# Reading a Binder Interface, One Mutation at a Time: a Tetratricopeptide Repeat Protein

The target is a tetratricopeptide repeat protein from Streptomycetaceae; the sequence shown may be one domain of it.

Target sequence: MLGPNHPATLNSRSGLARWRGEAGDAAGAATAFAELLPDMVRVLGPDHPRTLTTRHRLAVWQGEAGEAAGAAGALTGLLPDMVRVLGPGHPDTLTARRDLAYWRQRSDGDA

Starting design, a 71-residue minibinder: SDEELEEAERELREIVESLPNGRARKRLRSSIKRFFEDNDDDDDDEDDEVARLLAEILMRLIEEAEERERQ

The structures and binding effects described here are all computed; none has been measured.

## Step 1: L19A + I32E + L58Y

The starting design is the first current lead. What happens when three greasy binder residues change together: Leu19 in the loop after helix 1 to alanine, Ile32 in helix 2 to glutamate, and Leu58 in helix 3 to tyrosine?

Prediction: the triple mutation is predicted to impair binding by a large margin, and the current lead stays as it is. In the lead, Leu19 rests against target Ala23, while Ile32 and Leu58 both pack against target Trp19. With the changes in place, the model no longer settles on a trustworthy placement, so there are no new contacts to read. Putting a charge at position 32, beside an aromatic ring, is a likely contributor, but the three changes cannot be separated.

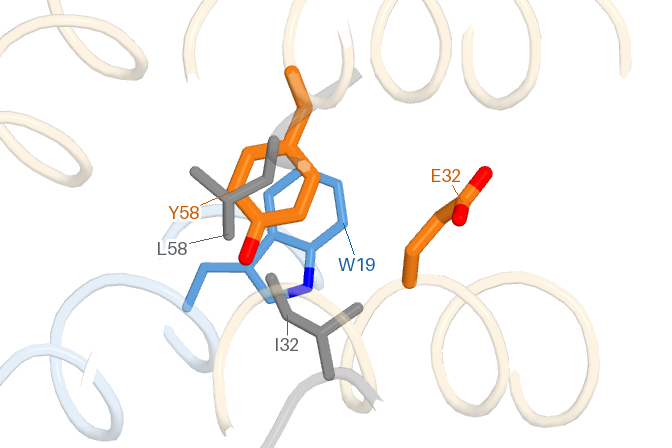
Close-up of L58Y and I32E near target Trp19, with the old side chains gray, the new ones orange and the target's residues blue. Throughout, dashed lines are the polar contacts of just the one model drawn; only those that persist from model to model count as bonds in the text.

## Step 2: L28K

Leu28 sits in helix 2 of the binder. Can a long, positively charged lysine take the place of this leucine?

Prediction: L28K is predicted to be strongly deleterious, and it is not kept. Leu28 touches target Trp19, Glu22 and Ala23. Although Glu22 might seem a natural partner for lysine, the variant has no reliable predicted docking. Since this mutation is alone, the loss belongs to it; a plausible reason is that a charged side chain is a poor substitute for leucine beside Trp19 and Ala23.

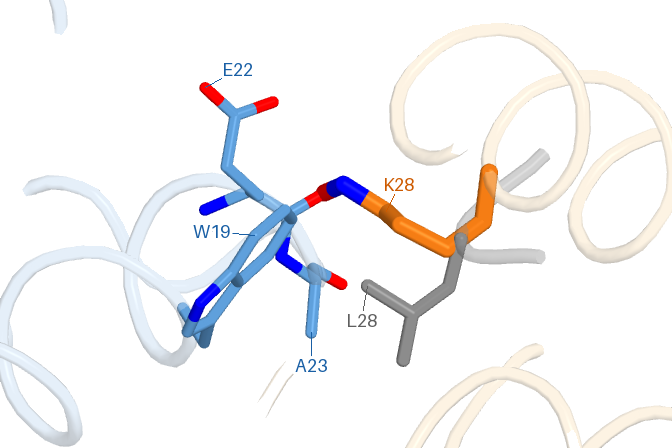
Close-up of L28K with target Trp19, Glu22 and Ala23.

## Step 3: S31M

Also in helix 2, Ser31 is small and polar. What does a larger, nonpolar methionine do there?

Prediction: predicted affinity falls, plainly though not drastically, and Ser31 remains in the lead. The serine hydrogen-bonds to target Glu22. Met31 still lies against Glu22 but makes no hydrogen bond. The likely reason is that methionine adds bulk without offering the acidic Glu22 a polar partner.

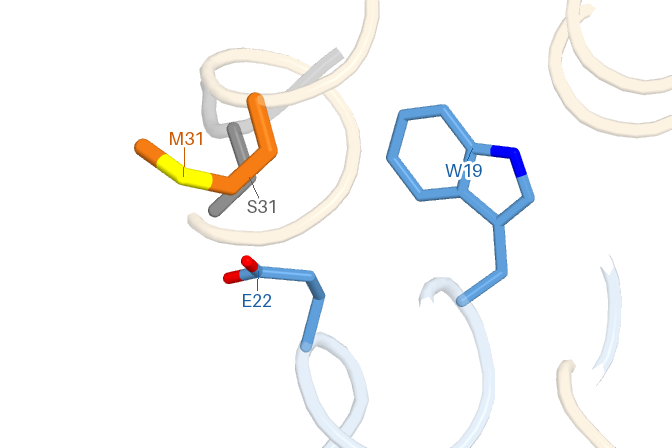
Close-up of S31M with target Trp19 and Glu22.

## Step 4: E4D + L19N + L58R

How does the lead respond when Glu4 in helix 1 is shortened to aspartate, Leu19 in the loop becomes asparagine, and Leu58 in helix 3 becomes arginine?

Prediction: this combination is predicted to weaken binding greatly, so none of it is carried forward. Glu4 has only light contact with target Leu2, Ala8 and Thr9. Leu19 packs on Ala23, and Leu58 on Trp19. The variant yields no dependable pose, which leaves its contacts unknown. Losing two nonpolar side chains at the interface probably matters more than shortening an acid at its edge, but the test does not isolate any of the three.

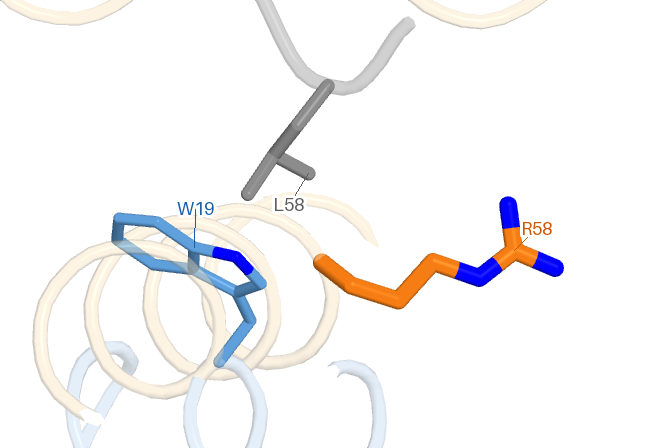
Close-up of L58R near target Trp19, with the variant laid onto the earlier design's pose.

## Step 5: L19S + L28R + F35R

Here the loop residue Leu19 becomes serine, while Leu28 and Phe35, both in helix 2, become arginine. Does the interface accept this shift from nonpolar to polar and charged?

Prediction: the set is predicted to be deleterious, again by a wide margin, and the lead is unchanged. Leu19 touches target Ala23; Leu28 covers Trp19, Glu22 and Ala23; Phe35 packs on Arg18 and Trp19. The predicted complex loses its confident arrangement. One reasonable inference is that arginine at position 35 would bring positive charge toward the target's own Arg18. How much each mutation costs remains open.

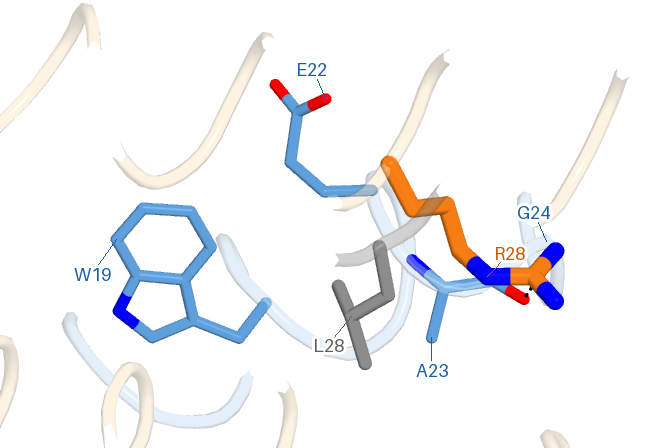
Close-up of L28R with target Trp19, Glu22, Ala23 and Gly24.

## Step 6: L58V

Leu58 in helix 3 now changes alone. Is valine, still nonpolar but smaller, enough?

Prediction: L58V is predicted to impair binding severely in this lead, and leucine stays. Leu58 packs against target Trp19; with valine, the computed complex is too uncertain to show what replaces that contact. The smaller side chain may cover Trp19 less well, although the size of the effect is surprising for so modest a change.

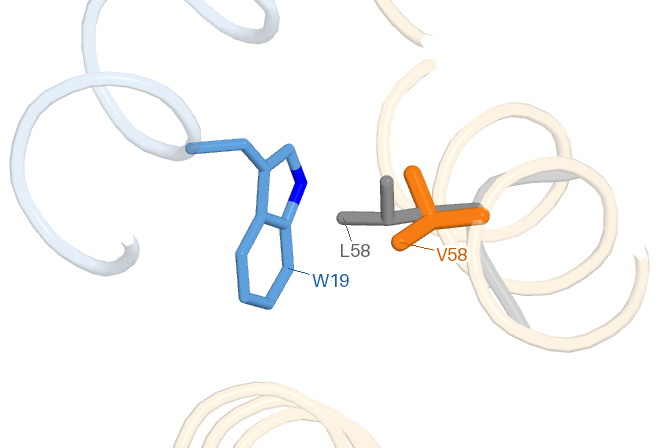
Close-up of L58V near target Trp19, with the variant laid onto the earlier design's pose.

## Step 7: V50R + A51Y + A55Q

Three helix 3 residues change at once: Val50 to arginine, Ala51 to tyrosine and Ala55 to glutamine. Does this face of the helix have room for larger side chains?

Prediction: binding is predicted to weaken by a large amount, and all three original residues are retained. Val50 packs on target Asn11 and Ser12, Ala51 only grazes Trp19, and Ala55 sits against Trp19. No credible placement emerges for the variant. Every replacement is bulkier than the original, so crowding is a fair suspicion, but the blame cannot be divided among them.

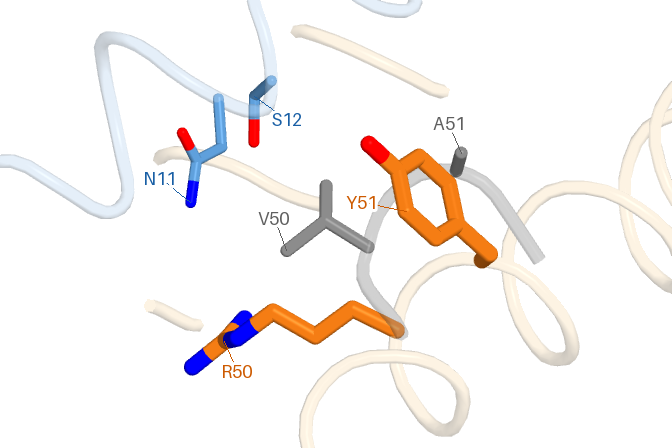
Close-up of A51Y and V50R with target Asn11 and Ser12, with the variant laid onto the earlier design's pose.

## Step 8: S31K

Position 31 in helix 2 returns, with serine replaced by lysine. What does a long, positively charged side chain do here?

Prediction: S31K is predicted to improve binding, and it is carried forward into a new current lead. Ser31 has a hydrogen bond to target Glu22. Lys31 forms a salt bridge with Glu22, packs along it, and hydrogen-bonds to its backbone. Opposite charges offer a simple explanation, one that also fits the weaker prediction for uncharged methionine.

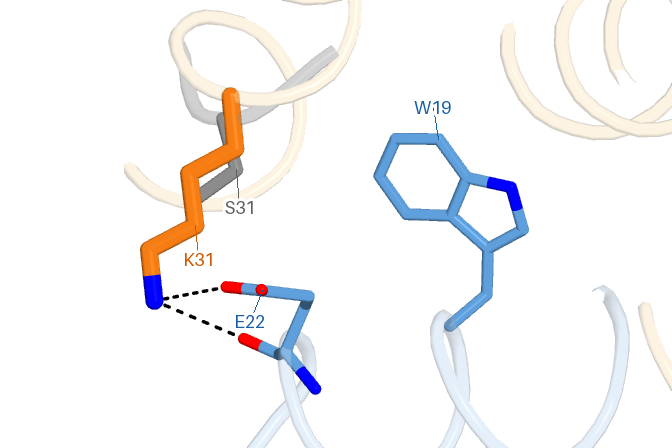
Close-up of S31K with target Trp19 and Glu22.

## Step 9: V50S

With Lys31 in place, Val50 in helix 3 is changed alone to serine. How much does this position depend on a nonpolar side chain?

Prediction: V50S is predicted to be neutral, so the lead keeps valine. Val50 packs on target Asn11 and Ser12, while Ser50 keeps only the Asn11 contact. Both target residues are polar, which may be why a small polar side chain is tolerated.

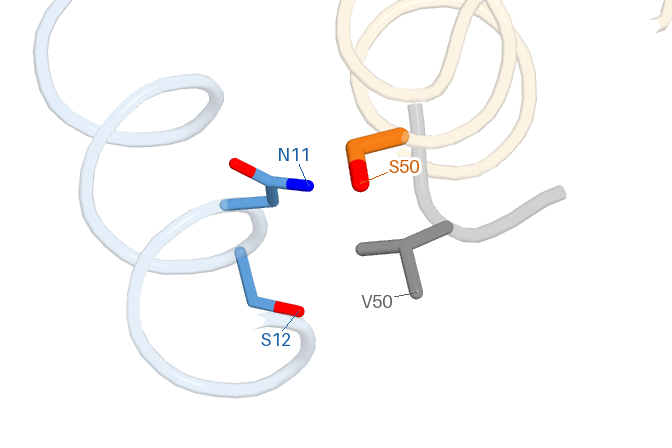
Close-up of V50S with target Asn11 and Ser12.

## Step 10: L54Q

Leu54 lies in helix 3. Is glutamine, similar in size but polar, a better or worse fit?

Prediction: predicted affinity rises, and L54Q joins S31K in the current lead. Leu54 packs on target Gly15 and Leu16. Gln54 keeps both contacts, adds Trp19, and hydrogen-bonds to Ser12 and to the backbones of Ser12 and Leu16. Elsewhere, the binder's Ala51 backbone gains a hydrogen bond to Trp19, while Leu28 loses contact with Trp19 and Lys31 loses its bond to the Glu22 backbone. The gain plausibly comes from glutamine pairing with polar groups while still filling the space.

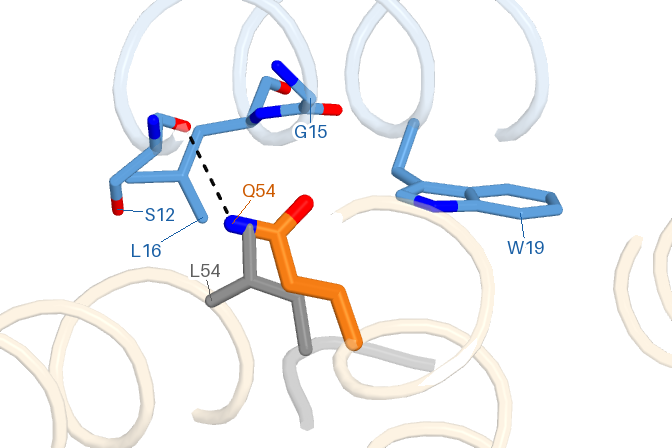
Close-up of L54Q with target Ser12, Gly15, Leu16 and Trp19.

## Step 11: K31A + V50Y + Q54L

What if both carried mutations are altered, with Lys31 becoming alanine and Gln54 returning to leucine, while Val50 becomes tyrosine?

Prediction: the combination is predicted to be highly deleterious, and the lead keeps Lys31, Val50 and Gln54. Lys31 has a salt bridge with target Glu22; Ala31 merely rests against that residue. Tyr50 touches Asn11 and Ser12, where Val50 reaches only Asn11. Leu54 still packs on Gly15, Leu16 and Trp19, but the hydrogen bonds of Gln54 are gone. Lost polar pairing is the likeliest explanation, though the contribution of Tyr50 is unresolved.

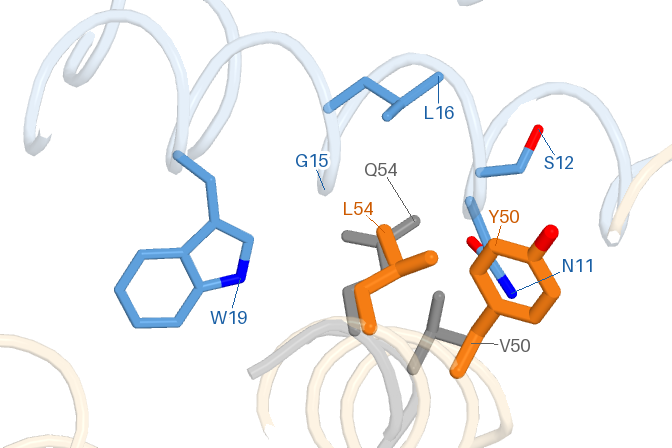
Close-up of Q54L and V50Y with target Asn11, Ser12, Gly15, Leu16 and Trp19.

## Step 12: Q54A

Now Gln54 alone is cut back to alanine. How much of the prediction rests on this one side chain?

Prediction: Q54A is predicted to weaken binding by a large margin, so glutamine stays. Gln54 hydrogen-bonds to target Ser12 and to the backbones of Ser12 and Leu16, and packs on Gly15, Leu16 and Trp19. Ala54 retains just a faint contact with Trp19. New contacts appear elsewhere, from Glu4 to Leu2, Glu14 to Arg20 and Leu28 to Trp19, yet they do not make up the difference. Alanine is probably too short, and lacks the polar group, to do glutamine's work.

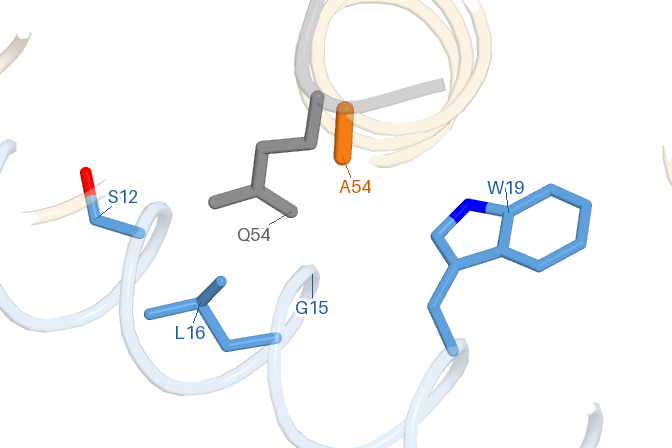
Close-up of Q54A with target Ser12, Gly15, Leu16 and Trp19.

## Step 13: L12A

Leu12 is in helix 1. Does it matter if this leucine is trimmed to alanine?

Prediction: L12A is predicted to impair binding heavily, and it is rejected. Leu12 packs on target Leu16, whereas Ala12 scarcely reaches it. The binder's Glu14 gains a salt bridge with Arg20, but Val50 loses Asn11, and the Ala51 backbone loses its hydrogen bond to Trp19. The simplest reading is that alanine leaves too little nonpolar surface against Leu16.

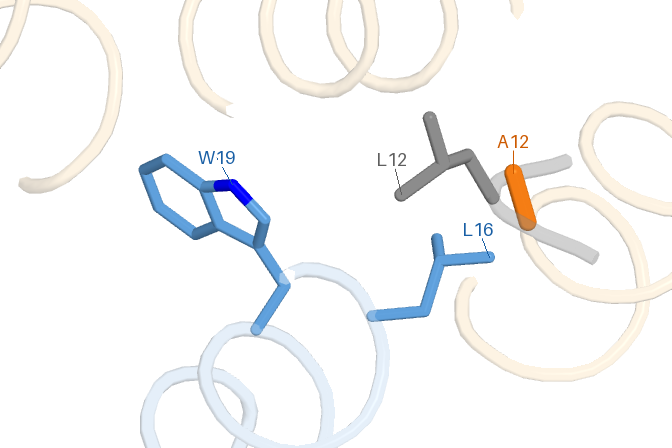
Close-up of L12A with target Leu16 and Trp19.

## Step 14: E4L + D47E + A51N

Three positions change together: Glu4 in helix 1 to leucine, Asp47 in helix 3 to the longer glutamate, and Ala51 in helix 3 to asparagine. What is their joint effect?

Prediction: together they are predicted to strengthen binding, and all three enter the current lead beside S31K and L54Q. Glu4 only brushes target Ala8 and Thr9; Leu4 packs on both and on Ser12. Asp47 has a salt bridge with Arg57, which Glu47 keeps while adding a hydrogen bond to Ser14. The Ala51 backbone gives up its hydrogen bond to Trp19, and Asn51 has only slight contact with Gly15, Arg18 and Trp19. The added contacts of Leu4 and Glu47 may explain the gain, but no single mutation has earned the credit.

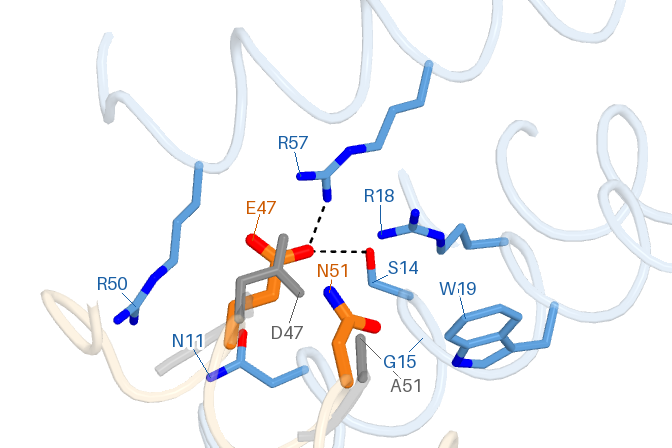
Close-up of D47E and A51N with target Asn11, Ser14, Gly15, Arg18, Trp19, Arg50 and Arg57.

## Step 15: L28F

Leu28 in helix 2 is tested again, this time with phenylalanine. What does a larger, aromatic side chain change?

Prediction: binding is predicted to stay about level, and leucine is retained. Leu28 packs on target Glu22 and Ala23. Phe28 keeps these contacts and adds Trp19, and Lys31 regains its hydrogen bond to the Glu22 backbone. The contacts alone do not explain why these additions bring no predicted gain.

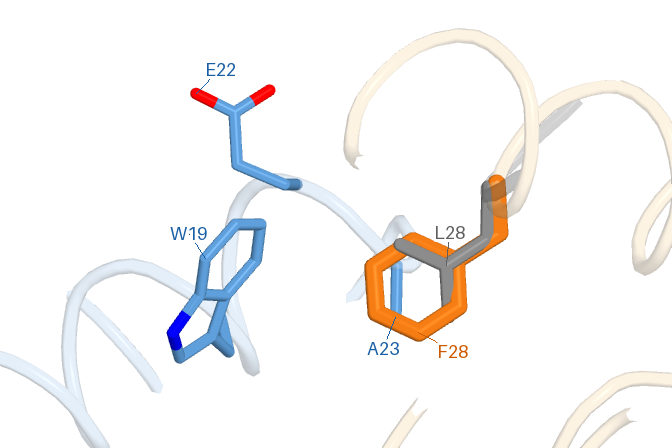
Close-up of L28F with target Trp19, Glu22 and Ala23.

## Step 16: E37R

Glu37 sits near the end of helix 2. What follows from reversing its charge with arginine?

Prediction: E37R is predicted to be neutral, and the lead does not change. Neither Glu37 nor Arg37 has a steady contact with the target. That distance from the interface is the probable reason for the flat result.

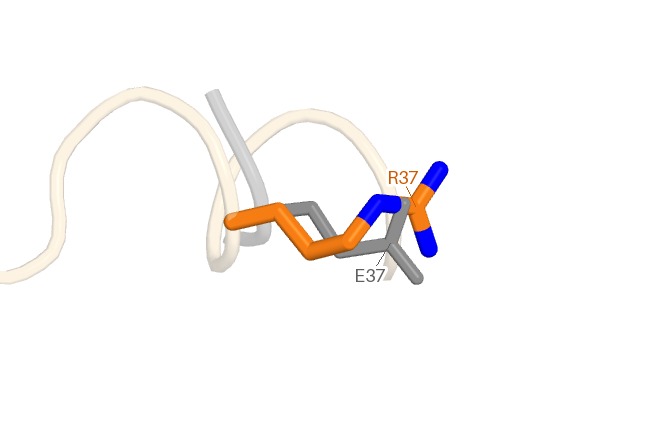
Close-up of E37R, with no target residue close enough to be drawn.

## Step 17: E11T

In helix 1, Glu11 becomes threonine, which is smaller and uncharged. Is the acid needed?

Prediction: no real change in affinity is predicted, and Glu11 stays in the lead. Glu11 packs on target Leu16 and forms a salt bridge with Arg20. Thr11 keeps the Leu16 contact but loses the salt bridge. That charged pair therefore seems to add little here, perhaps because the remaining contact is enough.

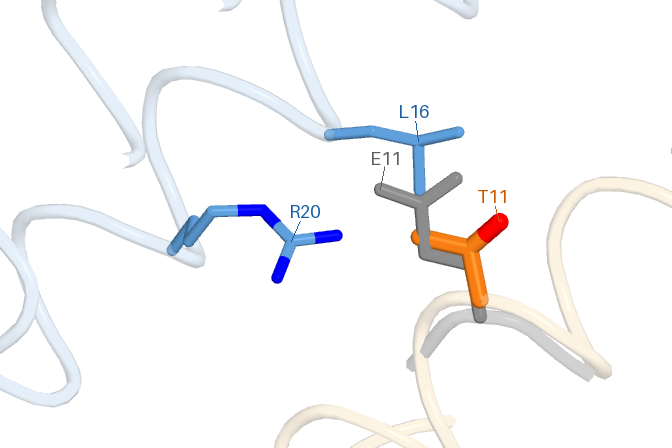
Close-up of E11T with target Leu16 and Arg20.

## Step 18: L58V

Valine is tried once more at position 58 in helix 3, now in a lead carrying five mutations. Does the changed background matter?

Prediction: L58V is predicted to be neutral this time, and leucine is kept. Leu58 packs on target Trp19, while Val58 has no steady contact with the target. The same change was severely damaging in the starting design. Perhaps the contacts gained since then make the complex less dependent on Leu58, though this is not tested directly.

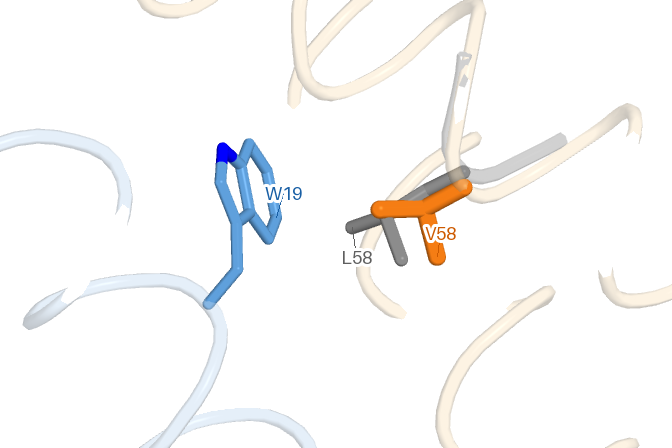
Close-up of L58V near target Trp19.

## The final design

The last current lead is the best design overall. It carries E4L + S31K + D47E + A51N + L54Q, and its predicted affinity is far above that of the starting design, with a confidently modelled interface.

Final design: SDELLEEAERELREIVESLPNGRARKRLRSKIKRFFEDNDDDDDDEEDEVNRLQAEILMRLIEEAEERERQ

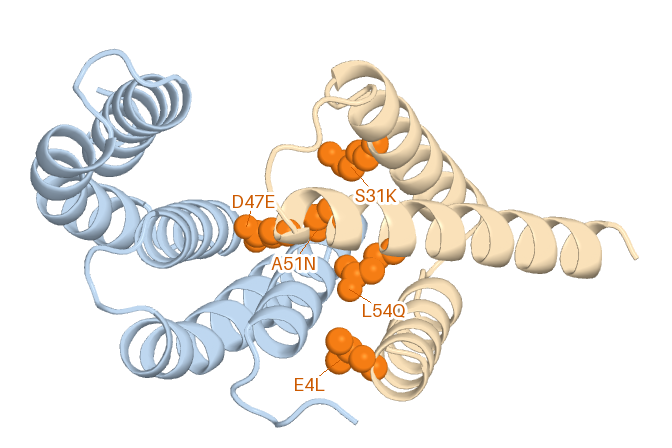
The whole final complex, with the target pale blue, the binder pale orange, and the side chains that differ from the start shown as orange spheres.

## What this target wants from a binder

The predictions favor a nonpolar core with polar pairing around it. At the core is target Trp19, met in the final design by Ile32, Phe35, Gln54, Ala55 and Leu58. Next to it, Leu12 covers target Leu16, and trimming that leucine to alanine is predicted to be costly.

Position 28 favors a nonpolar side chain: leucine and phenylalanine are predicted to perform alike, while lysine alone is strongly unfavorable. Position 58 is best kept nonpolar too. Its tolerance for valine depends on the rest of the design, and tyrosine and arginine fail only in combinations. Polar or shortened replacements at Leu19, and charged ones at Ile32 and Phe35, also appear only in failing groups, so caution is wiser there than a firm rule.

Two positions reward polar chemistry. Position 31 favors lysine, facing the acidic Glu22; serine is predicted to be weaker and methionine weaker still. Position 54 favors glutamine, which is long enough to pack and polar enough to hydrogen-bond around Ser12 and Leu16. Leucine there is predicted to be weaker, and alanine much worse than glutamine.

Leucine at 4, glutamate at 47 and asparagine at 51 are favored as a set, with their separate values unknown. Position 50 accepts valine or serine, while arginine and tyrosine there are untested alone. Positions 11 and 37 tolerate the changes tried, so they offer room for other design needs.

The broad advice is to keep nonpolar side chains over Trp19 and Leu16, match charge to Glu22, and place polar groups where they can pair without giving up packing. The predictions warn most clearly against lysine at 28 and against cutting positions 12 or 54 down to alanine.